The target is a cytoplasmic protein from Enterococcus, possibly a single domain of it.

Target sequence: MSIQECQQVIVSVEGKGDTKQHAFASALGDIQKKMMQESEVILRIEPVEVEVVKAVEKTYKERFLFFFFPRKRTSFHVVLEVTVNVTTLQANDVVFTQERTSDPDGVPIPVISKKIRT

Starting nanobody (VHH), numbered sequentially along the chain: QVQLQESGGGLVQPGGSLRLSCAASGFDFEDYMMYWVRQAPEKGLEWVSTINAYRGRTYYKDSVKGRFTVSRDNAKNTLYLQMNSLKPEDAAQYYCAKNFLMINNGPLFNFSRGQGTQVTVSS

Every structure and outcome here reflects a computed view of the interface, not a lab measurement.

Step 1 makes M33A/F109G in the starting nanobody, the first parent. M33 in CDR1 rests against target strand residues I10, S12 and E81, and F109 in CDR3 lies against K34 on a target helix. In terms of predicted binding, the pair is a setback, and the parent stays. The variant cannot be placed on the target with confidence, so its contacts are unknown. Lost packing is a plausible cause, but neither substitution can be blamed alone.

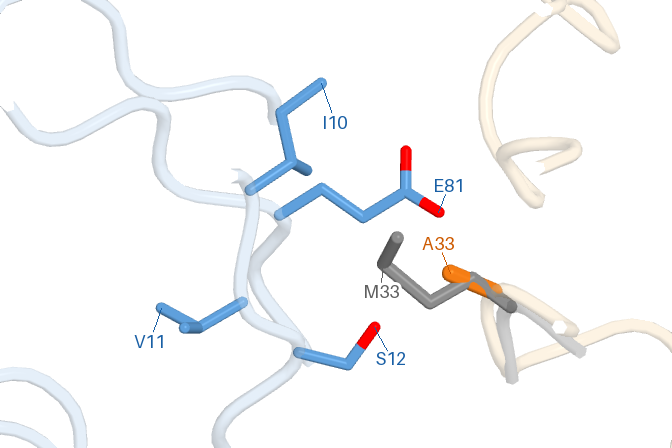
Binder M33A near target I10, V11, S12 and E81, with the old side chain gray, the new one orange and target residues blue. The close-ups each come from a single predicted structure, whose polar contacts are dashed; some don't hold up in repeat predictions, and the text doesn't count them.

Step 2 makes Y32F/N99D. Y32 in CDR1 hydrogen-bonds to target E14, and N99 in CDR3 only grazes target K34. Following the substitutions, modelled binding is enhanced, and this variant becomes the parent. F32, lacking the hydroxyl, makes light contact with target S12, E14 and V79, while D99 forms a salt bridge with target K34. A carboxylate beside a lysine could account for the gain, though this step does not separate the two changes.

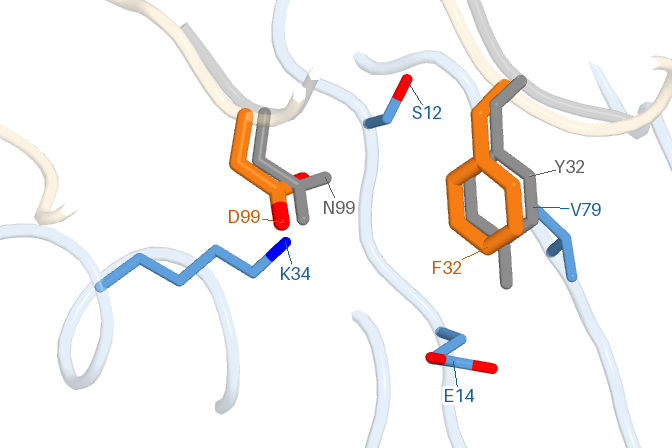
Binder Y32F/N99D with target S12, E14, K34 and V79.

Step 3 makes N52T/G106R. N52 in CDR2 sits against target E81 and hydrogen-bonds to it, while G106 in CDR3 has no lasting contact. The variant's predicted affinity is higher than the parent's, and both substitutions are carried forward. T52 only brushes target E81, and R106 just reaches target loop residue E40. Binder M33 gains packing against target S12, and binder Y54 loses a hydrogen bond to target E51. Attraction between arginine and glutamate may help, but such faint contacts do not settle the cause.

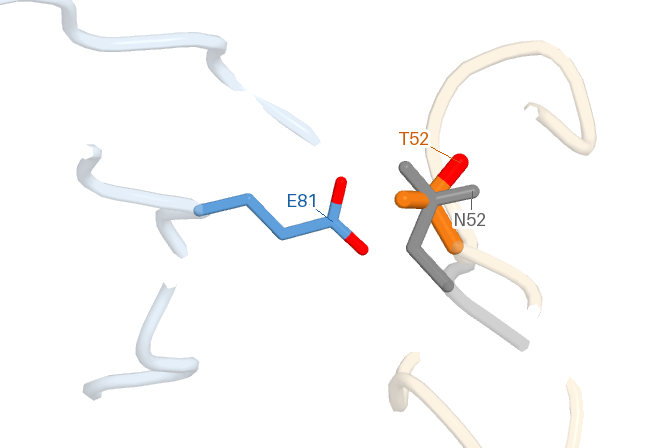
Binder N52T beside target E81.

Step 4 makes Y59L in CDR2, where the tyrosine lies against target I10. For predicted binding, this is neither a gain nor a loss, and the parent keeps Y59. L59 makes only marginal contact with target I10, which suggests that the ring's packing is not essential here.

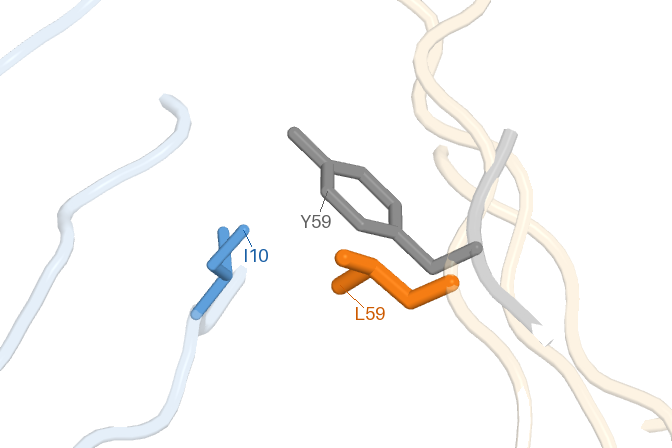
Binder Y59L beside target I10.

Step 5 makes F32Y, returning the hydroxyl to a ring that, in the current parent, rests on target E14. After the substitution, computed binding is essentially unaltered, and F32 stays. Y32 keeps that packing and adds a hydrogen bond to E14. Binder M33 picks up target V11, while binder D99 loses its salt bridge to target K34. The hydroxyl appears to matter little here, which points to N99D as the likelier contributor in step 2, although the bridge alone may not explain that gain.

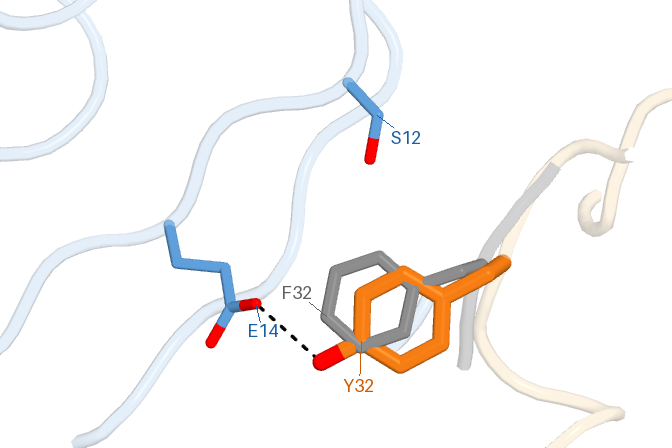
Binder F32Y with target S12 and E14.

Step 6 makes M33W/A53K. M33 covers target I10, S12 and E81, while A53 in CDR2 sits against target V53 and hydrogen-bonds through its backbone to E81. Expected affinity is far lower than the parent's, and the variant is dropped. No reliable binding arrangement emerges. Both replacements are larger, so crowding against the target's strands is a reasonable inference, with the share of each unknown.

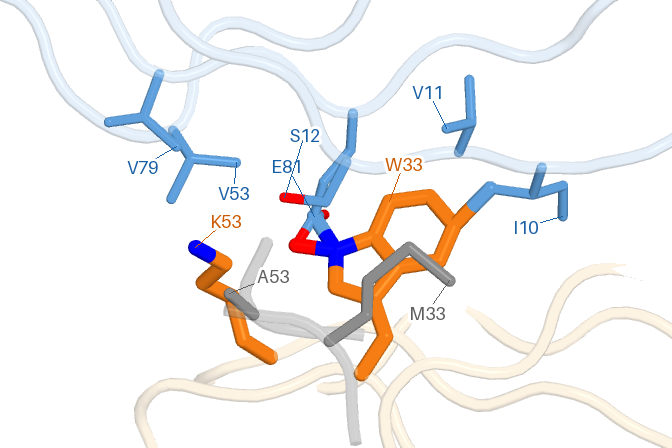
Binder M33W/A53K with target I10, S12, V53 and E81.

Step 7 makes F109G alone, removing the CDR3 ring that lies against target K34. In terms of modelled binding, it is an improvement, and the variant is the new parent. G109 makes only slight contact with target Q37, so the contacts do not explain the gain. The ring is evidently dispensable in this setting, which casts suspicion on M33A in step 1, though that step had a different parent.

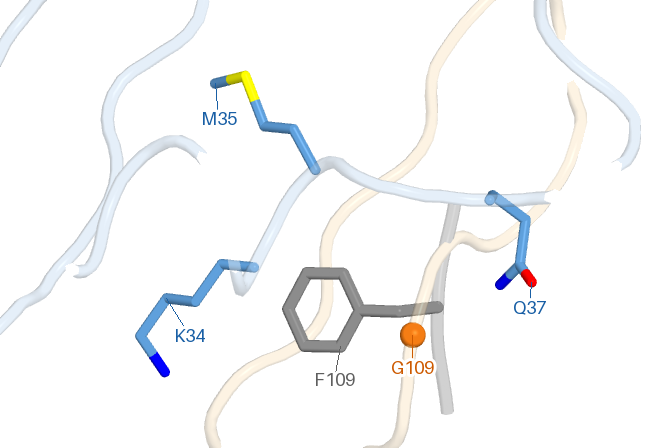
Binder F109G with target K34, M35 and Q37.

Step 8 makes L108I in CDR3, where the leucine leans on target helix residue M35 and loop residue Q37. Following L108I, predicted binding is about the same, and L108 is retained. I108 meets target M35 and E38. Binder F32 gains packing with target V79, and the backbone of binder G109 hydrogen-bonds to target E38. The two isomers probably cover the methionine about equally well.

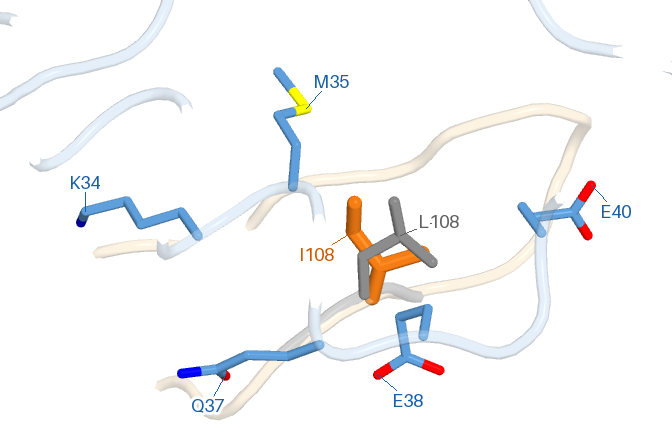
Binder L108I with target M35, Q37 and E38.

Step 9 makes L101V in CDR3. The leucine occupies a hydrophobic patch formed by target V9 and V11 on a strand and M35 on the helix. The variant's computed affinity is similar to the parent's, so the parent stands. The shorter V101 keeps only M35, while binder M33 gains packing with target V11 and a backbone hydrogen bond to target S12, and binder F32 reaches target V79. These neighboring gains may offset the lost reach.

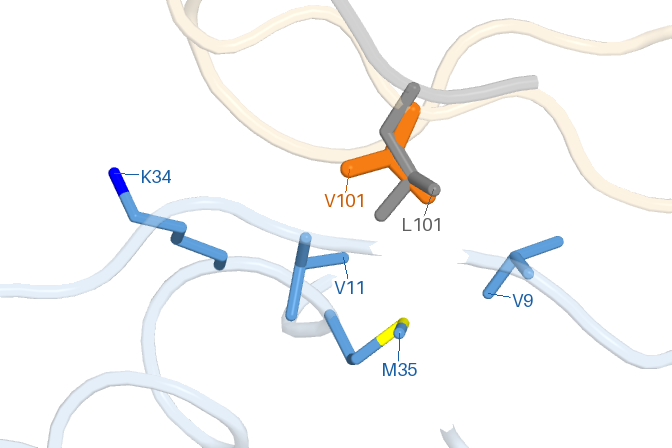
Binder L101V with target V9, V11 and M35.

Step 10 makes L101Y, replacing the same leucine against target V9, V11 and M35. For predicted binding, this is an advance over the parent, and Y101 is carried forward. The ring lies on target V9 and V11, and the hydroxyl hydrogen-bonds to the backbone of target S12. Binder D31 and F32 gain contact with target V79, although binder I103 loses target V9 and binder K98 comes close to the like charge of target K34. Tyrosine likely suits this site because it both covers the valines and reaches a polar backbone group.

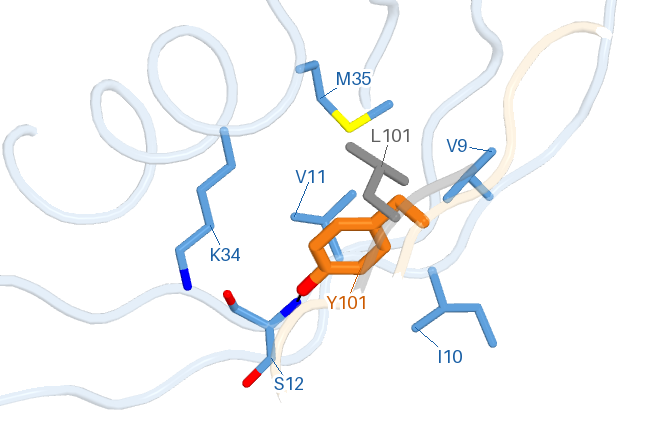
Binder L101Y with target V9, V11, S12 and M35.

Step 11 makes T52R/M102N. T52 scarcely meets target E81, and M102 in CDR3 hydrogen-bonds through its backbone to target Q7. With both substitutions, modelled binding is effectively unchanged, and neither is kept. R52 lies along target I10 and E81 and forms a salt bridge with the latter, N102 preserves the backbone bond, and binder M33 gains target V11. The cost of taking charged groups out of water may cancel the bridge's benefit, or the substitutions may offset each other.

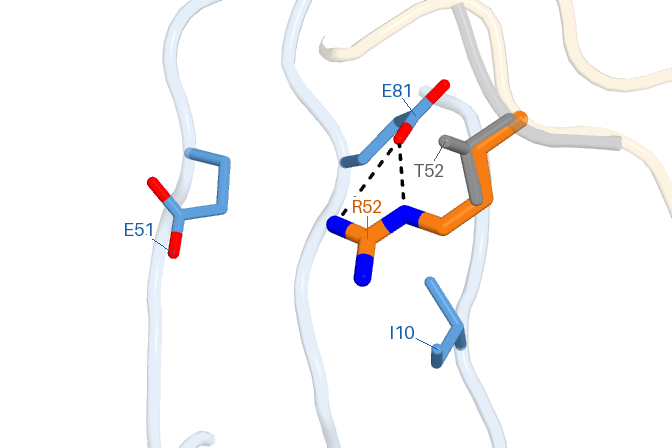
Binder T52R with target I10, E51 and E81.

Step 12 makes F32Y/M102S. F32 now rests on target E14 and V79, and M102 has its backbone bond to target Q7. Predicted affinity is lower than the parent's, and the pair is set aside. Y32 trades its packing for a hydrogen bond to target E14, while S102 keeps the bond to Q7. Binder D31 loses target V79, and binder R57 gains a salt bridge with target E51. Poorer coverage of V79 may contribute, but F32Y alone is neutral in an earlier parent, so the loss of methionine could also matter.

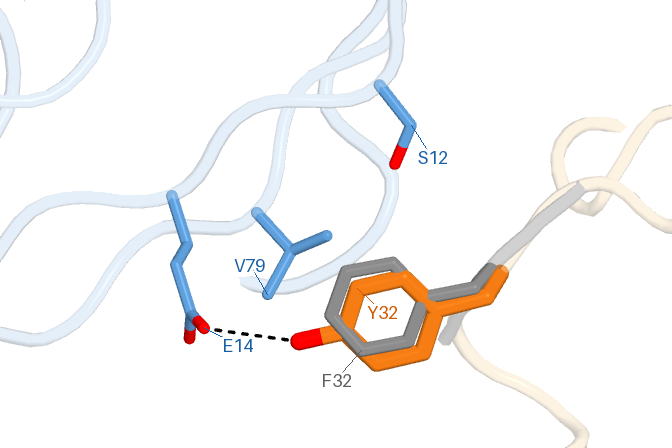
Binder F32Y with target S12, E14 and V79.

Step 13 makes T52N/N104P. T52 lightly contacts target E81, while N104 in CDR3 hydrogen-bonds to target Q7 through its backbone and to target E40 and T88 through its side chain. In terms of computed binding, this is a move backward, and the parent stays. N52 regains packing and a hydrogen bond with target E81, P104 merely skims target E5 and Q7, and binder Y59 loses target I10. Proline has neither a backbone NH nor a polar side chain, so the missing bonds are a likely cause, though reversing N52T may also cost something.

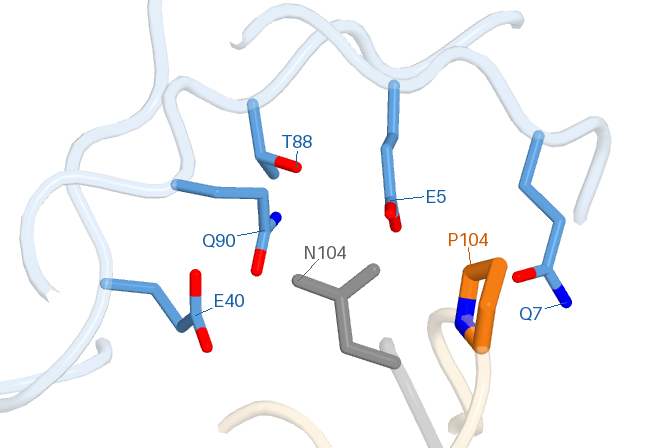
Binder N104P with target E5, Q7, E40 and T88.

Step 14 makes L108V, shortening the side chain that meets target M35 and Q37. Following L108V, expected binding is much as before, and the parent keeps leucine. V108 holds both contacts, while binder T52 settles against target E81 and binder Y101 against target M35. Together with L108I, this suggests that several aliphatic shapes serve here.

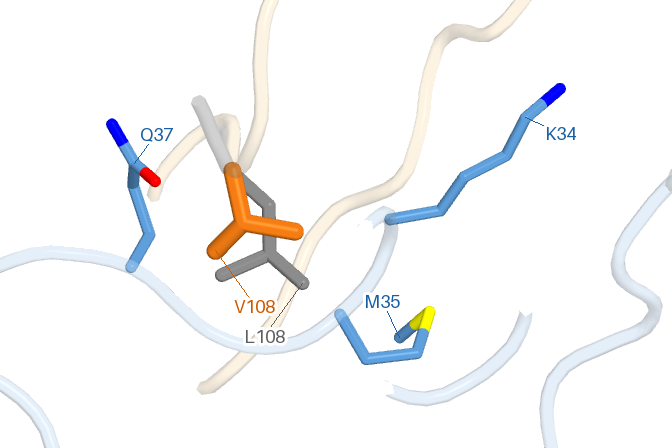
Binder L108V with target K34, M35 and Q37.

Step 15 makes G109F, restoring the ring where glycine just grazes target Q37. The variant's modelled affinity is similar to the parent's, and G109 stays. F109 finds no consistent target contact, and binder Y101 gains target M35. The benefit of glycine in step 7 therefore seems to depend on context, perhaps because CDR3 sits differently with tyrosine at 101.

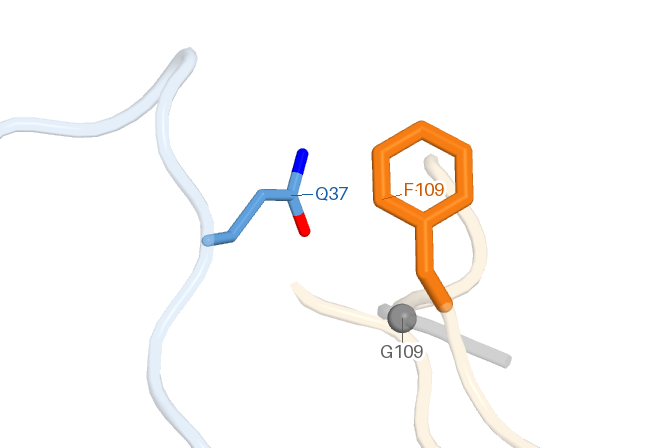
Binder G109F near target Q37.

Step 16 makes R57K/Y101G. R57 in CDR2 has a glancing contact with target E51, while Y101 covers target V9 and V11 and bonds to the backbone of S12. For predicted binding, the pair is a large setback and is discarded. Neither K57 nor G101 keeps a stable contact. Binder D31 loses target V79, binder I103 loses target M35, and binder K98 is no longer near target K34. Removing the tyrosine probably does most of the damage, given how little R57 touches, but the pair does not isolate it.

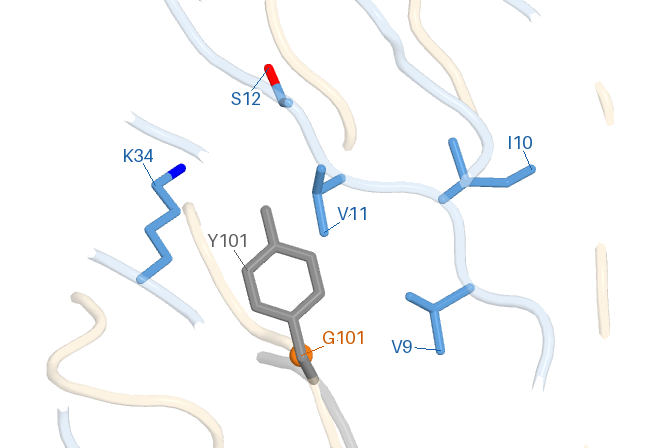
Binder Y101G with target V9, V11 and S12.

Step 17 makes Y101Q alone, replacing the ring that lies on target V9 and V11 and bonds to the S12 backbone. Following Y101Q, predicted binding is reduced, and Y101 stays. Q101 hydrogen-bonds to the backbone of target I10 but loses the packing against both valines. A hydrogen bond without hydrophobic coverage appears insufficient to match tyrosine.

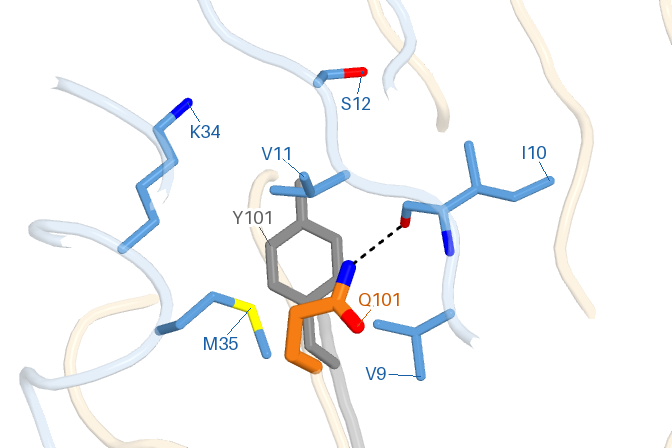
Binder Y101Q with target V9, I10, V11 and S12.

The best design overall is the variant from step 10, carrying Y32F/N52T/N99D/L101Y/G106R/F109G. Its predicted binding is far better than that of the starting nanobody, and its interface is modelled with confidence.

Final sequence: QVQLQESGGGLVQPGGSLRLSCAASGFDFEDFMMYWVRQAPEKGLEWVSTITAYRGRTYYKDSVKGRFTVSRDNAKNTLYLQMNSLKPEDAAQYYCAKDFYMINNRPLGNFSRGQGTQVTVSS

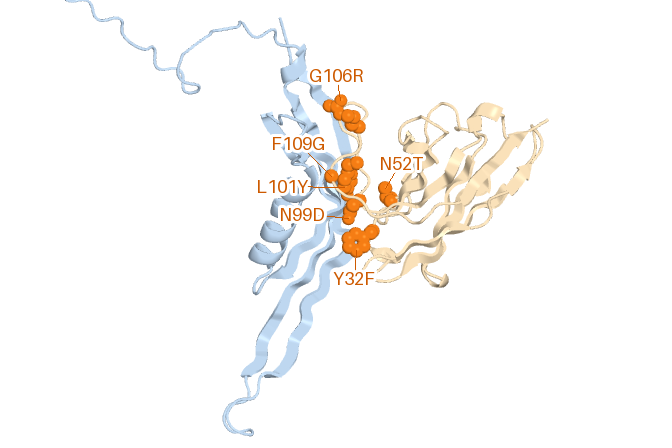
The whole final complex, with the target pale blue, the binder pale orange and side chains that differ from the start as orange spheres.

The predictions favor a binder that covers the hydrophobic residues of the target's strands and hydrogen-bonds alongside them. The clearest preference is at binder position 101, where tyrosine does both against target V9, V11 and S12. Binder M33 on target I10, S12 and E81, and a small A53 against target V53, appear worth preserving, as does binder N104 with its bonds to target Q7, E40 and T88, although the evidence for all three comes from paired substitutions. Binder F32 covers target E14 and V79, and binder I103 and L108 cover target M35, with leucine, isoleucine or valine acceptable at 108.

Around this core, the favored design pairs opposite charges: binder D28 and D31 with target K54, binder D99 with target K34, and binder R106 with target E40. An extra salt bridge or hydrogen bond does not by itself ensure better predicted binding. Binder position 59 tolerates leucine, and 109 needs no ring. The predictions argue against glutamine at 101 and, with the caution due to paired changes, against glycine at 101, alanine or tryptophan at 33, lysine at 53, proline at 104, and tyrosine at 32 combined with serine at 102.